Side-chain swaps in a nanobody designed against a DUF3343 protein

The target is a DUF3343 domain-containing protein from an Oscillospiraceae bacterium.

Target sequence: MDFAIIAFSSSTAANRLKKLALERNFYGVTIQQTPRALSQNGCSYSIRCPISTLTGLLGLADSYGVTHGYVYRESVDAAGRTFYQRMS

Starting nanobody (the binder), numbered sequentially along the chain: QVQLVETGGGLVQAGGSLRLSCAASGRYFFLYAIAWFRQAPGTEREFVALINILNKTEYADSVKGRFVISRDNDKNMAYLQMNSLKSEDTAIYYCGAGLGFSNRGLPKESAYDYWGQGTQVTVSS

Predicted starting complex, target first:
């Protein structure tokens, strides 16, 4: 299972989206510091979610006016190292 | 939902090139697989090329090596570069967009929920 990283410039926005998601029984949604490889875009907070939930979660963000930064796919290579690909 | 508008069609001599554009309106374009299909009069719409949400591509055998699909998510655009055009490439070209949880778009019409109005490509001998 692959994951998505939704970057945010504010912890308030990230927490709001997580709260909306929990109220709607989304699973596997966590807040974390944006991985260092990704933080150069000025977004220090992130939501990590299963890739299968990404469309619904972004739909919630859109419906409630929650601003977010870029979205990335999180993957693991053959050596077990995590890497990211920008989706947005 | 998303609206799609195709541009770049026209008349071109055999062996020539055209670049088609598909402009999308709406949010979250990056979540859509994008495909080009084409239809000549009296035929069914046929698959040409697709690019999925991870930028993986597939091509119909009849266009492989001649056509290149690409996308620019920052501009909400997808493109079809058509080279070495032949008379059998004459058709109306449609851009389709499909939203889903899969990492792959599919080379079938039913995988795409939104369509543009089409742009005519005519290849003269």
């Amino acid at each position: 299972m692959d994951f998505a990283i939704i970057a945010f410039s504010s912890s308030t926005a990230a927490n709001r989206l997580k709260k909306l998601a929990l109220e709607r029984n989304f699973y596997g949604v966590t807040i974390q510091q944006t991985p260092r490889a990704l933080s150069q875009n000025g977004c220090s907070y992130s939501i990590r979610c299963p890739i299968s939930t990404l469309t619904g979660l972004l739909g919630l963000a859109d419906s409630y006016g929650v601003t977010h930064g870029y979205v990335y796919r999180e993957s693991v290579d053959a050596a077990g190292r995590t890497f990211y690909q920008r989706m947005s | 939902q998303v609206q799609l508008v195709e541009t770049g069609g026209g008349l071109v001599q055999a062996g020539g090139s055209l670049r088609l554009s598909c402009a999308a309106s709406g949010r979250y374009f990056f979540l859509y697989a994008i495909a080009w299909f084409r239809q000549a009069p009296g035929t069914e719409r046929e698959f040409v090329a697709l690019i999925n949400i991870l930028n993986k591509t597939e091509y119909a055998d009849s266009v492989k090596g001649r056509f290149v699909i690409s996308r620019d998510n920052d501009k909400n655009m997808a493109y079809l570069q058509m080279n070495s055009l032949k008379s059998e490439d004459t058709a109306i070209y449609y851009c389709g967009a499909g939203l889903g949880f899969s990492n792959r778009g599919l080379p079938k019409e039913s995988a795409y929920d939104y369509w543009g109005q089409g742009t005519q490509v005519t290849v003269s001998s």

All structures and effects described here come from a structural model and, however plausible, are predictions that no measurement has verified.

Trial 1. Swapping F30Y in the binder's CDR1 and L54Q in its CDR2 decreases predicted affinity. One swap adds a hydroxyl to an aromatic ring, and the other trades a hydrophobic side chain for an amide. Neither this variant nor the starting design is placed reliably on the target, so contacts cannot explain the difference. The starting design remains the baseline.

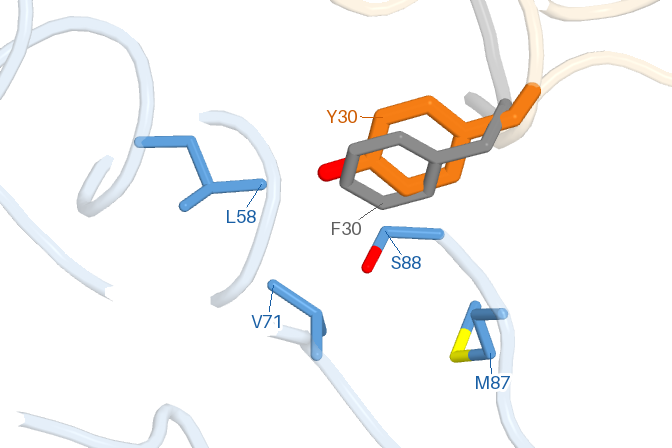
Binder swap F30Y, with the old side chain in gray, the new one in orange, and target L58, V71, M87 and S88 in blue. Here and below, any dashes link polar atoms that lie close in one sampled model; the discussion ignores those that don't recur across predictions.

Trial 2. With R27G and Y28N in CDR1 and G100P in CDR3, the nanobody is less likely to bind, by the model. CDR1 gives up a positive charge and a ring, while proline restricts the CDR3 backbone. The binding mode is uncertain before and after.

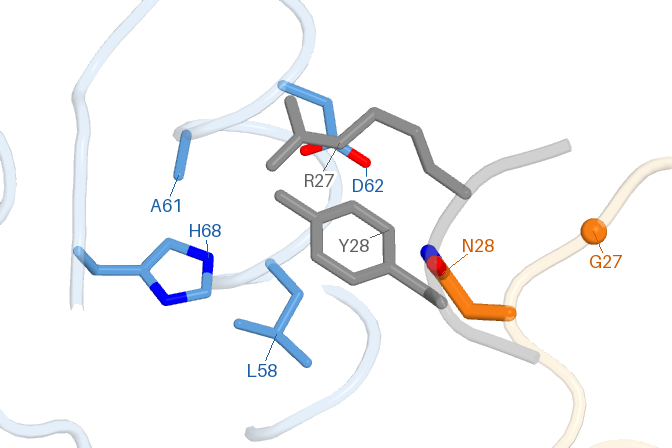
Binder swaps Y28N and R27G, with target L58, A61, D62 and H68.

Trial 3. Predicted affinity decreases with F30I in CDR1 and F101Q in CDR3. Removing two aromatic rings may leave less nonpolar surface to bury, although there is no dependable complex to confirm this.

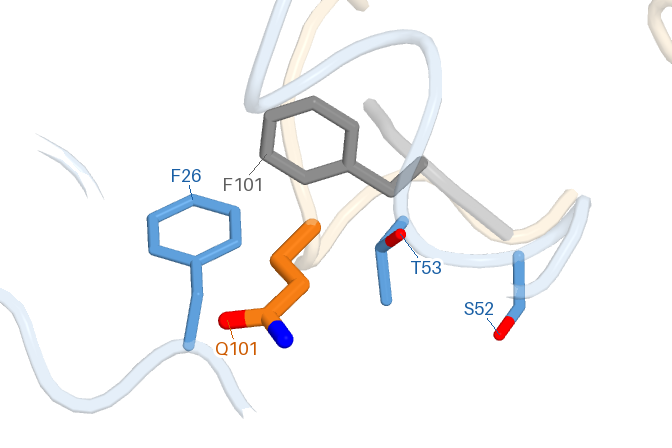
Binder swap F101Q, with the old binder laid onto the new pose and target F26, S52 and T53 drawn.

Trial 4. The combination R27N, Y28P and F101S lowers predicted affinity. Three large side chains in CDR1 and CDR3 become smaller ones, and the model still settles on no clear placement.

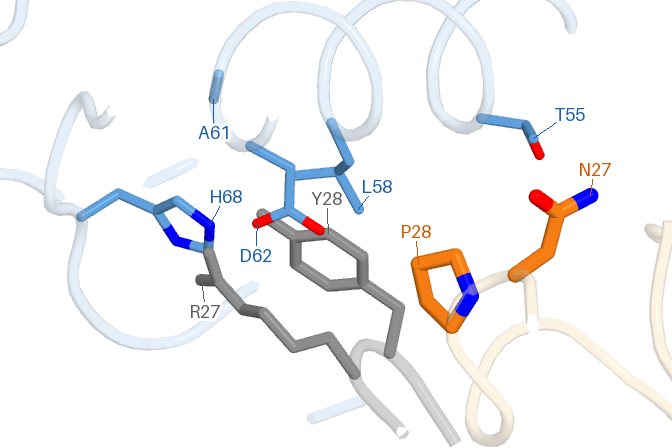
Binder swaps Y28P and R27N, with target T55, L58, A61, D62 and H68.

Trial 5. F30N, L31A and N103E make binding less likely, by the model. They strip hydrophobic bulk from CDR1 and add a negative charge to CDR3. With the interface unresolved, the cause remains open.

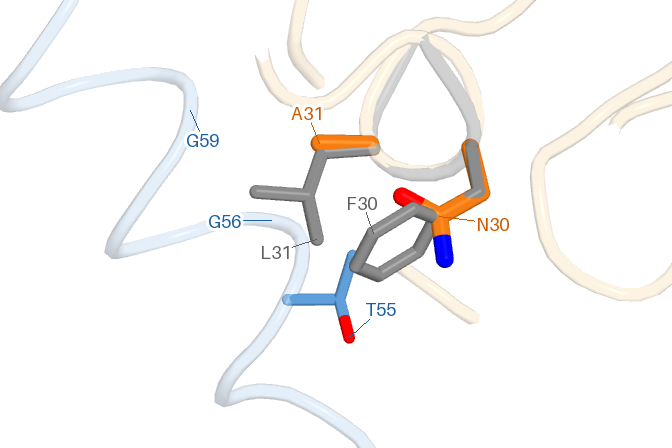
Binder swaps F30N and L31A, with the old binder laid onto the new pose and target T55, G56 and G59 drawn.

Trial 6. With L31F, F101L and N103M, predicted affinity decreases. All three new side chains are nonpolar, yet the docking stays ambiguous, which suggests that hydrophobic loops are not sufficient by themselves. The baseline is still the starting design.

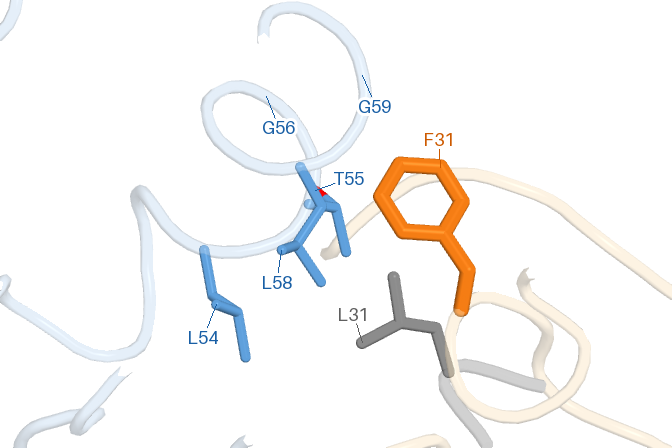
Binder swap L31F, with target L54, T55, G56, L58 and G59.

Trial 7. K56S in CDR2 and L99R in CDR3 increase predicted affinity, and both enter the baseline. The nanobody now takes a defined position, in which its R99 rests against T55 on a target helix and its S56 makes no lasting contact. Arginine may suit this spot because its long stem can pack while its charged tip stays solvated. Removing the lysine could also contribute, since the swaps are not tested apart.

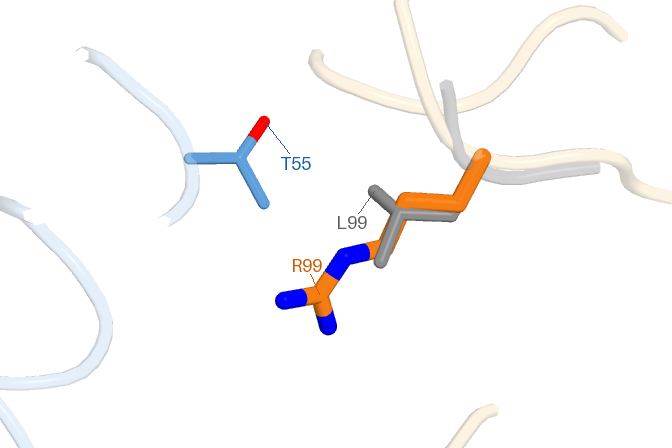
Binder swap L99R, with target T55.

Trial 8. Y28Q in CDR1 with N55D in CDR2 leaves the nanobody less likely to bind, by the model. In the baseline, binder Y28 lies against target L58 and H68, hydrogen bonding to H68 and to the L58 backbone, while binder N55 has no consistent partner. The variant loses its defined placement. Either the missing ring or the added negative charge could be responsible.

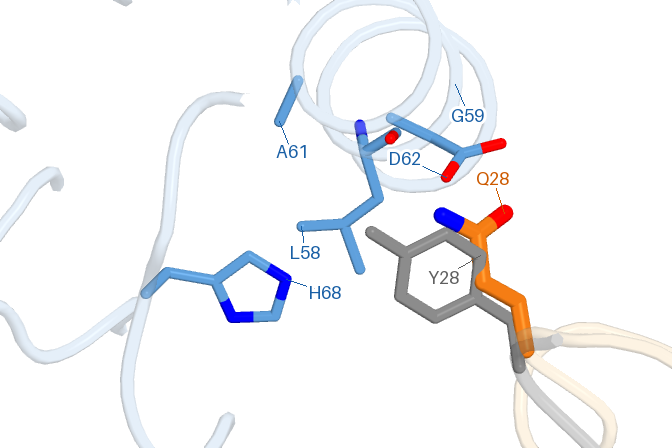
Binder swap Y28Q, with target L58, G59, A61, D62 and H68.

Trial 9. Predicted affinity decreases sharply with R27V and Y28L. Binder R27 forms a salt bridge with target D62 in the baseline, beside the hydrogen bonds of binder Y28. Valine and leucine side chains can supply neither kind of interaction, which may be why the variant no longer docks reliably.

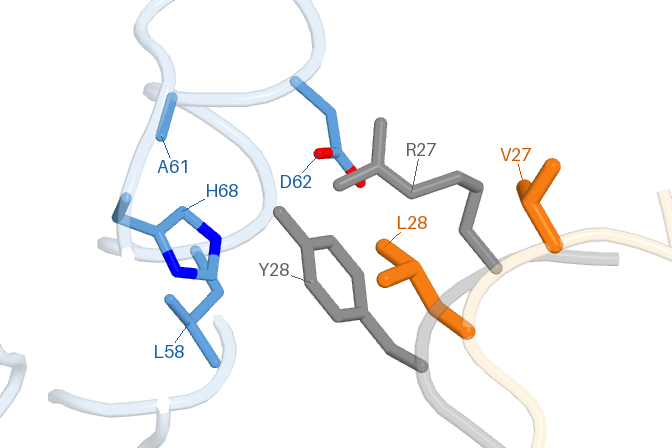
Binder swaps Y28L and R27V, with target L58, A61, D62 and H68.

Trial 10. F30V, L31N and F101Q make the nanobody far less likely to bind, by the model. In the baseline, binder F30 sits among target L58, V71, M87 and S88, binder L31 meets target L54 and T55, and binder F101 covers target I51 and L54. The variant has no settled position. Smaller or more polar side chains probably fit this largely hydrophobic surface poorly, though the share of each swap is unknown.

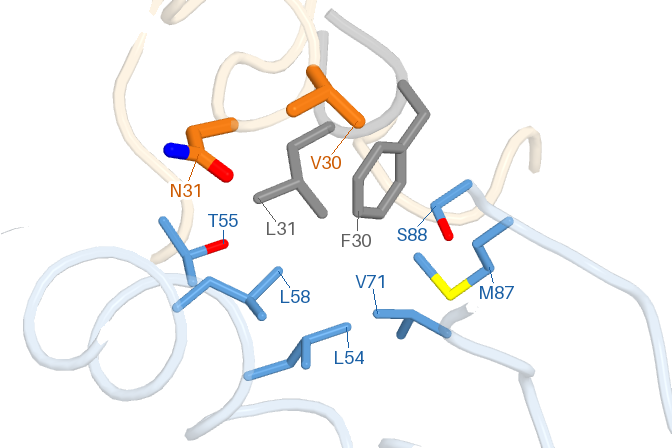
Binder swaps L31N and F30V, with target L54, T55, L58, V71, M87 and S88.

Trial 11. With Y28R, F30Y and F101M, predicted affinity increases greatly, and this design becomes the baseline. Binder R28 keeps the packing on target L58 and the hydrogen bond to H68, loses the backbone hydrogen bond, and gains a salt bridge to D62. Binder Y30 touches the same four residues as the phenylalanine, while M101 keeps target I51 and exchanges target L54 for S52. Elsewhere, binder L31 reaches target L58, and binder L54 gains packing on target I51 and a backbone hydrogen bond to target R73. The salt bridge and the broader contact both plausibly help, but no single swap can take the credit.

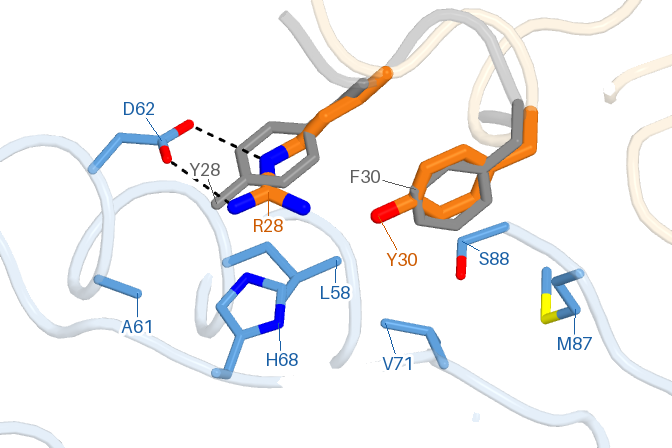
Binder swaps F30Y and Y28R, with target L58, D62, H68, V71, M87 and S88.

Trial 12. R28Q, Y30F and M101L make binding more likely, by the model, and all are carried forward. Binder Q28 gives up the salt bridge and the bond to target H68, but lies against target L58 and D62 and hydrogen bonds to the L58 backbone. F30 retains the ring's four partners, and L101 only grazes target I51 and T55. Binder R99 gains a hydrogen bond to the target T55 backbone, as binder L54 loses its bond to target R73. The new bonds to the helix backbone may outweigh these losses. Glutamine's acceptance here also suggests that trial 8 reflects N55D or the different neighboring residues.

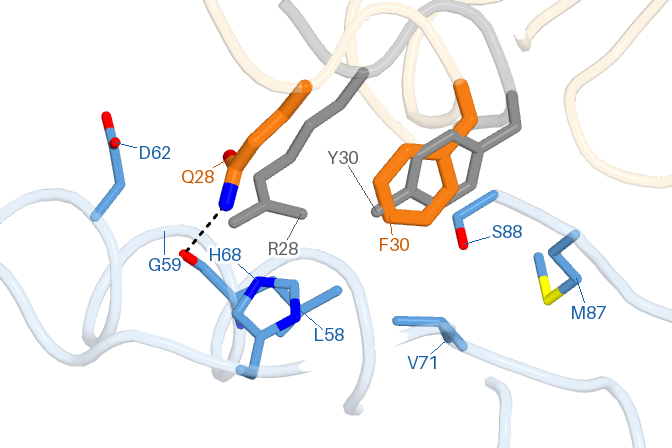
Binder swaps Y30F and R28Q, with target L58, D62, H68, V71, M87 and S88.

Trial 13. I34M in CDR1 and N55D in CDR2 decrease predicted affinity. Neither position engages the target steadily before or after, so the contacts offer no explanation. N55D has now appeared in two unfavorable variants, though never alone.

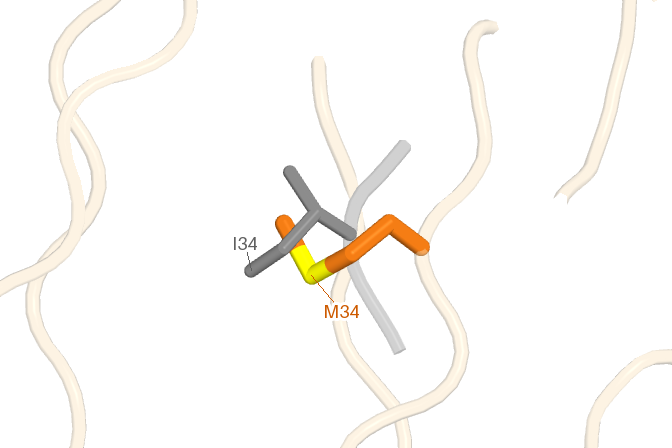
Binder swap I34M, with no target residue near enough to draw.

Trial 14. The model rates a variant with R27Y, F30Y and L101T as much less likely to bind, and cannot place it reliably. Tyrosine at binder position 30 is accommodated in trial 11, and L101 makes only light contact. Loss of the salt bridge from R27 to target D62 is therefore a reasonable suspect, although it is not isolated.

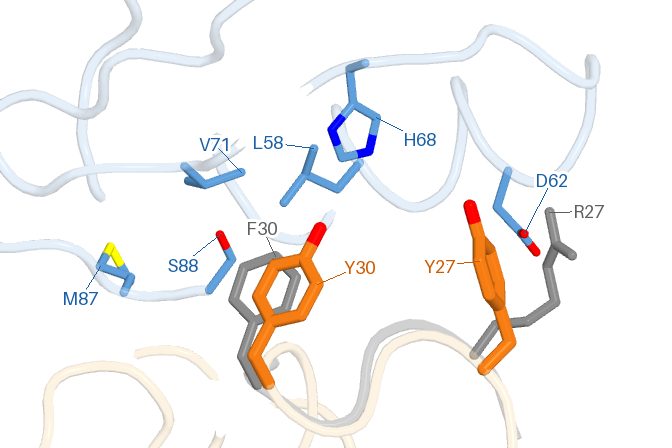
Binder swaps F30Y and R27Y, with target L58, D62, H68, V71, M87 and S88.

Trial 15. Q28Y and N55G bring a large decrease in predicted affinity. The baseline holds binder Q28 against target L58 and D62, whereas the variant has no clear binding mode. Tyrosine fits this site in an earlier baseline, so any penalty from it would depend on its surroundings. Glycine at binder position 55 might instead loosen CDR2.

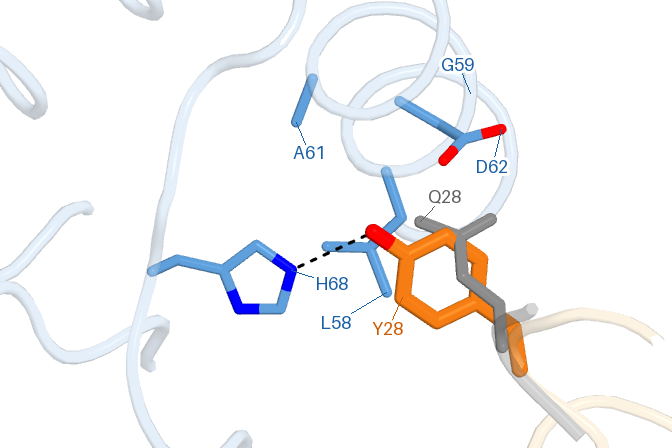
Binder swap Q28Y, with target L58, G59, A61, D62 and H68.

Trial 16. With Q28Y, E58N in CDR2 and Y112M in CDR3, predicted affinity decreases steeply. Binder E58 and Y112 have no stable target contacts in the baseline, yet the defined complex is lost. Q28Y is shared with trial 15, which suggests, without proving, that this background prefers glutamine.

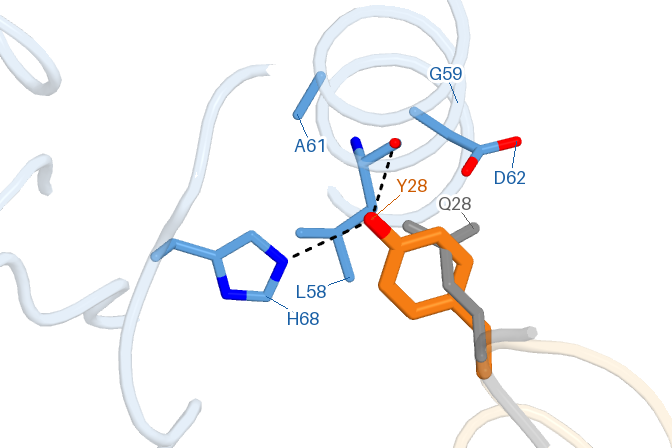
Binder swap Q28Y in this variant, with target L58, G59, A61, D62 and H68.

Trial 17. G98R, N103G and P107T, all in CDR3, make the nanobody more likely to bind, by the model, and are kept. None of these positions touches the target consistently in either design, so direct contacts do not explain the gain. Moving a glycine and removing a proline may change which shapes the loop prefers.

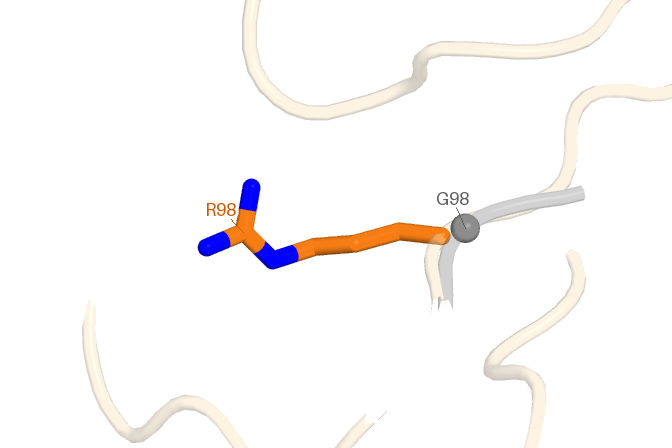
Binder swap G98R, with no target residue near enough to draw.

The design from trial 17 is the best overall and, by the model, far more likely to bind than the start. It carries Y28Q, K56S, G98R, L99R, F101L, N103G and P107T, and its interface is predicted with confidence.

Final sequence: QVQLVETGGGLVQAGGSLRLSCAASGRQFFLYAIAWFRQAPGTEREFVALINILNSTEYADSVKGRFVISRDNDKNMAYLQMNSLKSEDTAIYYCGARRGLSGRGLTKESAYDYWGQGTQVTVSS

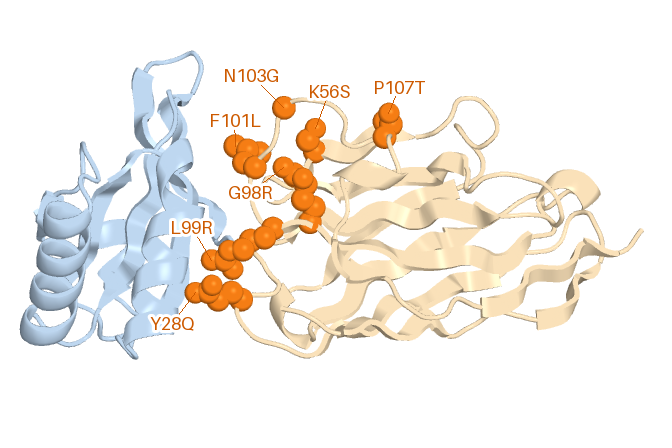
The whole final complex, with the target in pale blue, the binder in pale orange, and side chains that differ from the start as orange spheres.

The predictions favor a binder that covers the target's hydrophobic surface and adds polar contacts along the helix. For the nonpolar part, they favor an aromatic ring at binder position 30, against target L58, V71, M87 and S88. They also favor leucine at binder position 31, against target L54 and L58, and at binder position 54, against target I51 and R73.

For the polar part, they favor arginine at binder position 27 to pair with target D62, glutamine at 28 to hydrogen bond to the target L58 backbone, and arginine at 99 to do the same at target T55. The framework contributes too: binder N73 bonds to the backbone of target M87, and binder D74 forms a salt bridge with target R86. Binder position 101 touches only lightly in the final design, but is nonpolar in every baseline.

The predictions disfavor removing the charge at binder position 27, placing small or polar nonaromatic side chains at 30, 31 or 101, replacing N55, and returning tyrosine to position 28 in the later baseline. Because every trial combines swaps, these preferences are inferred from recurring patterns and are not established for any single residue.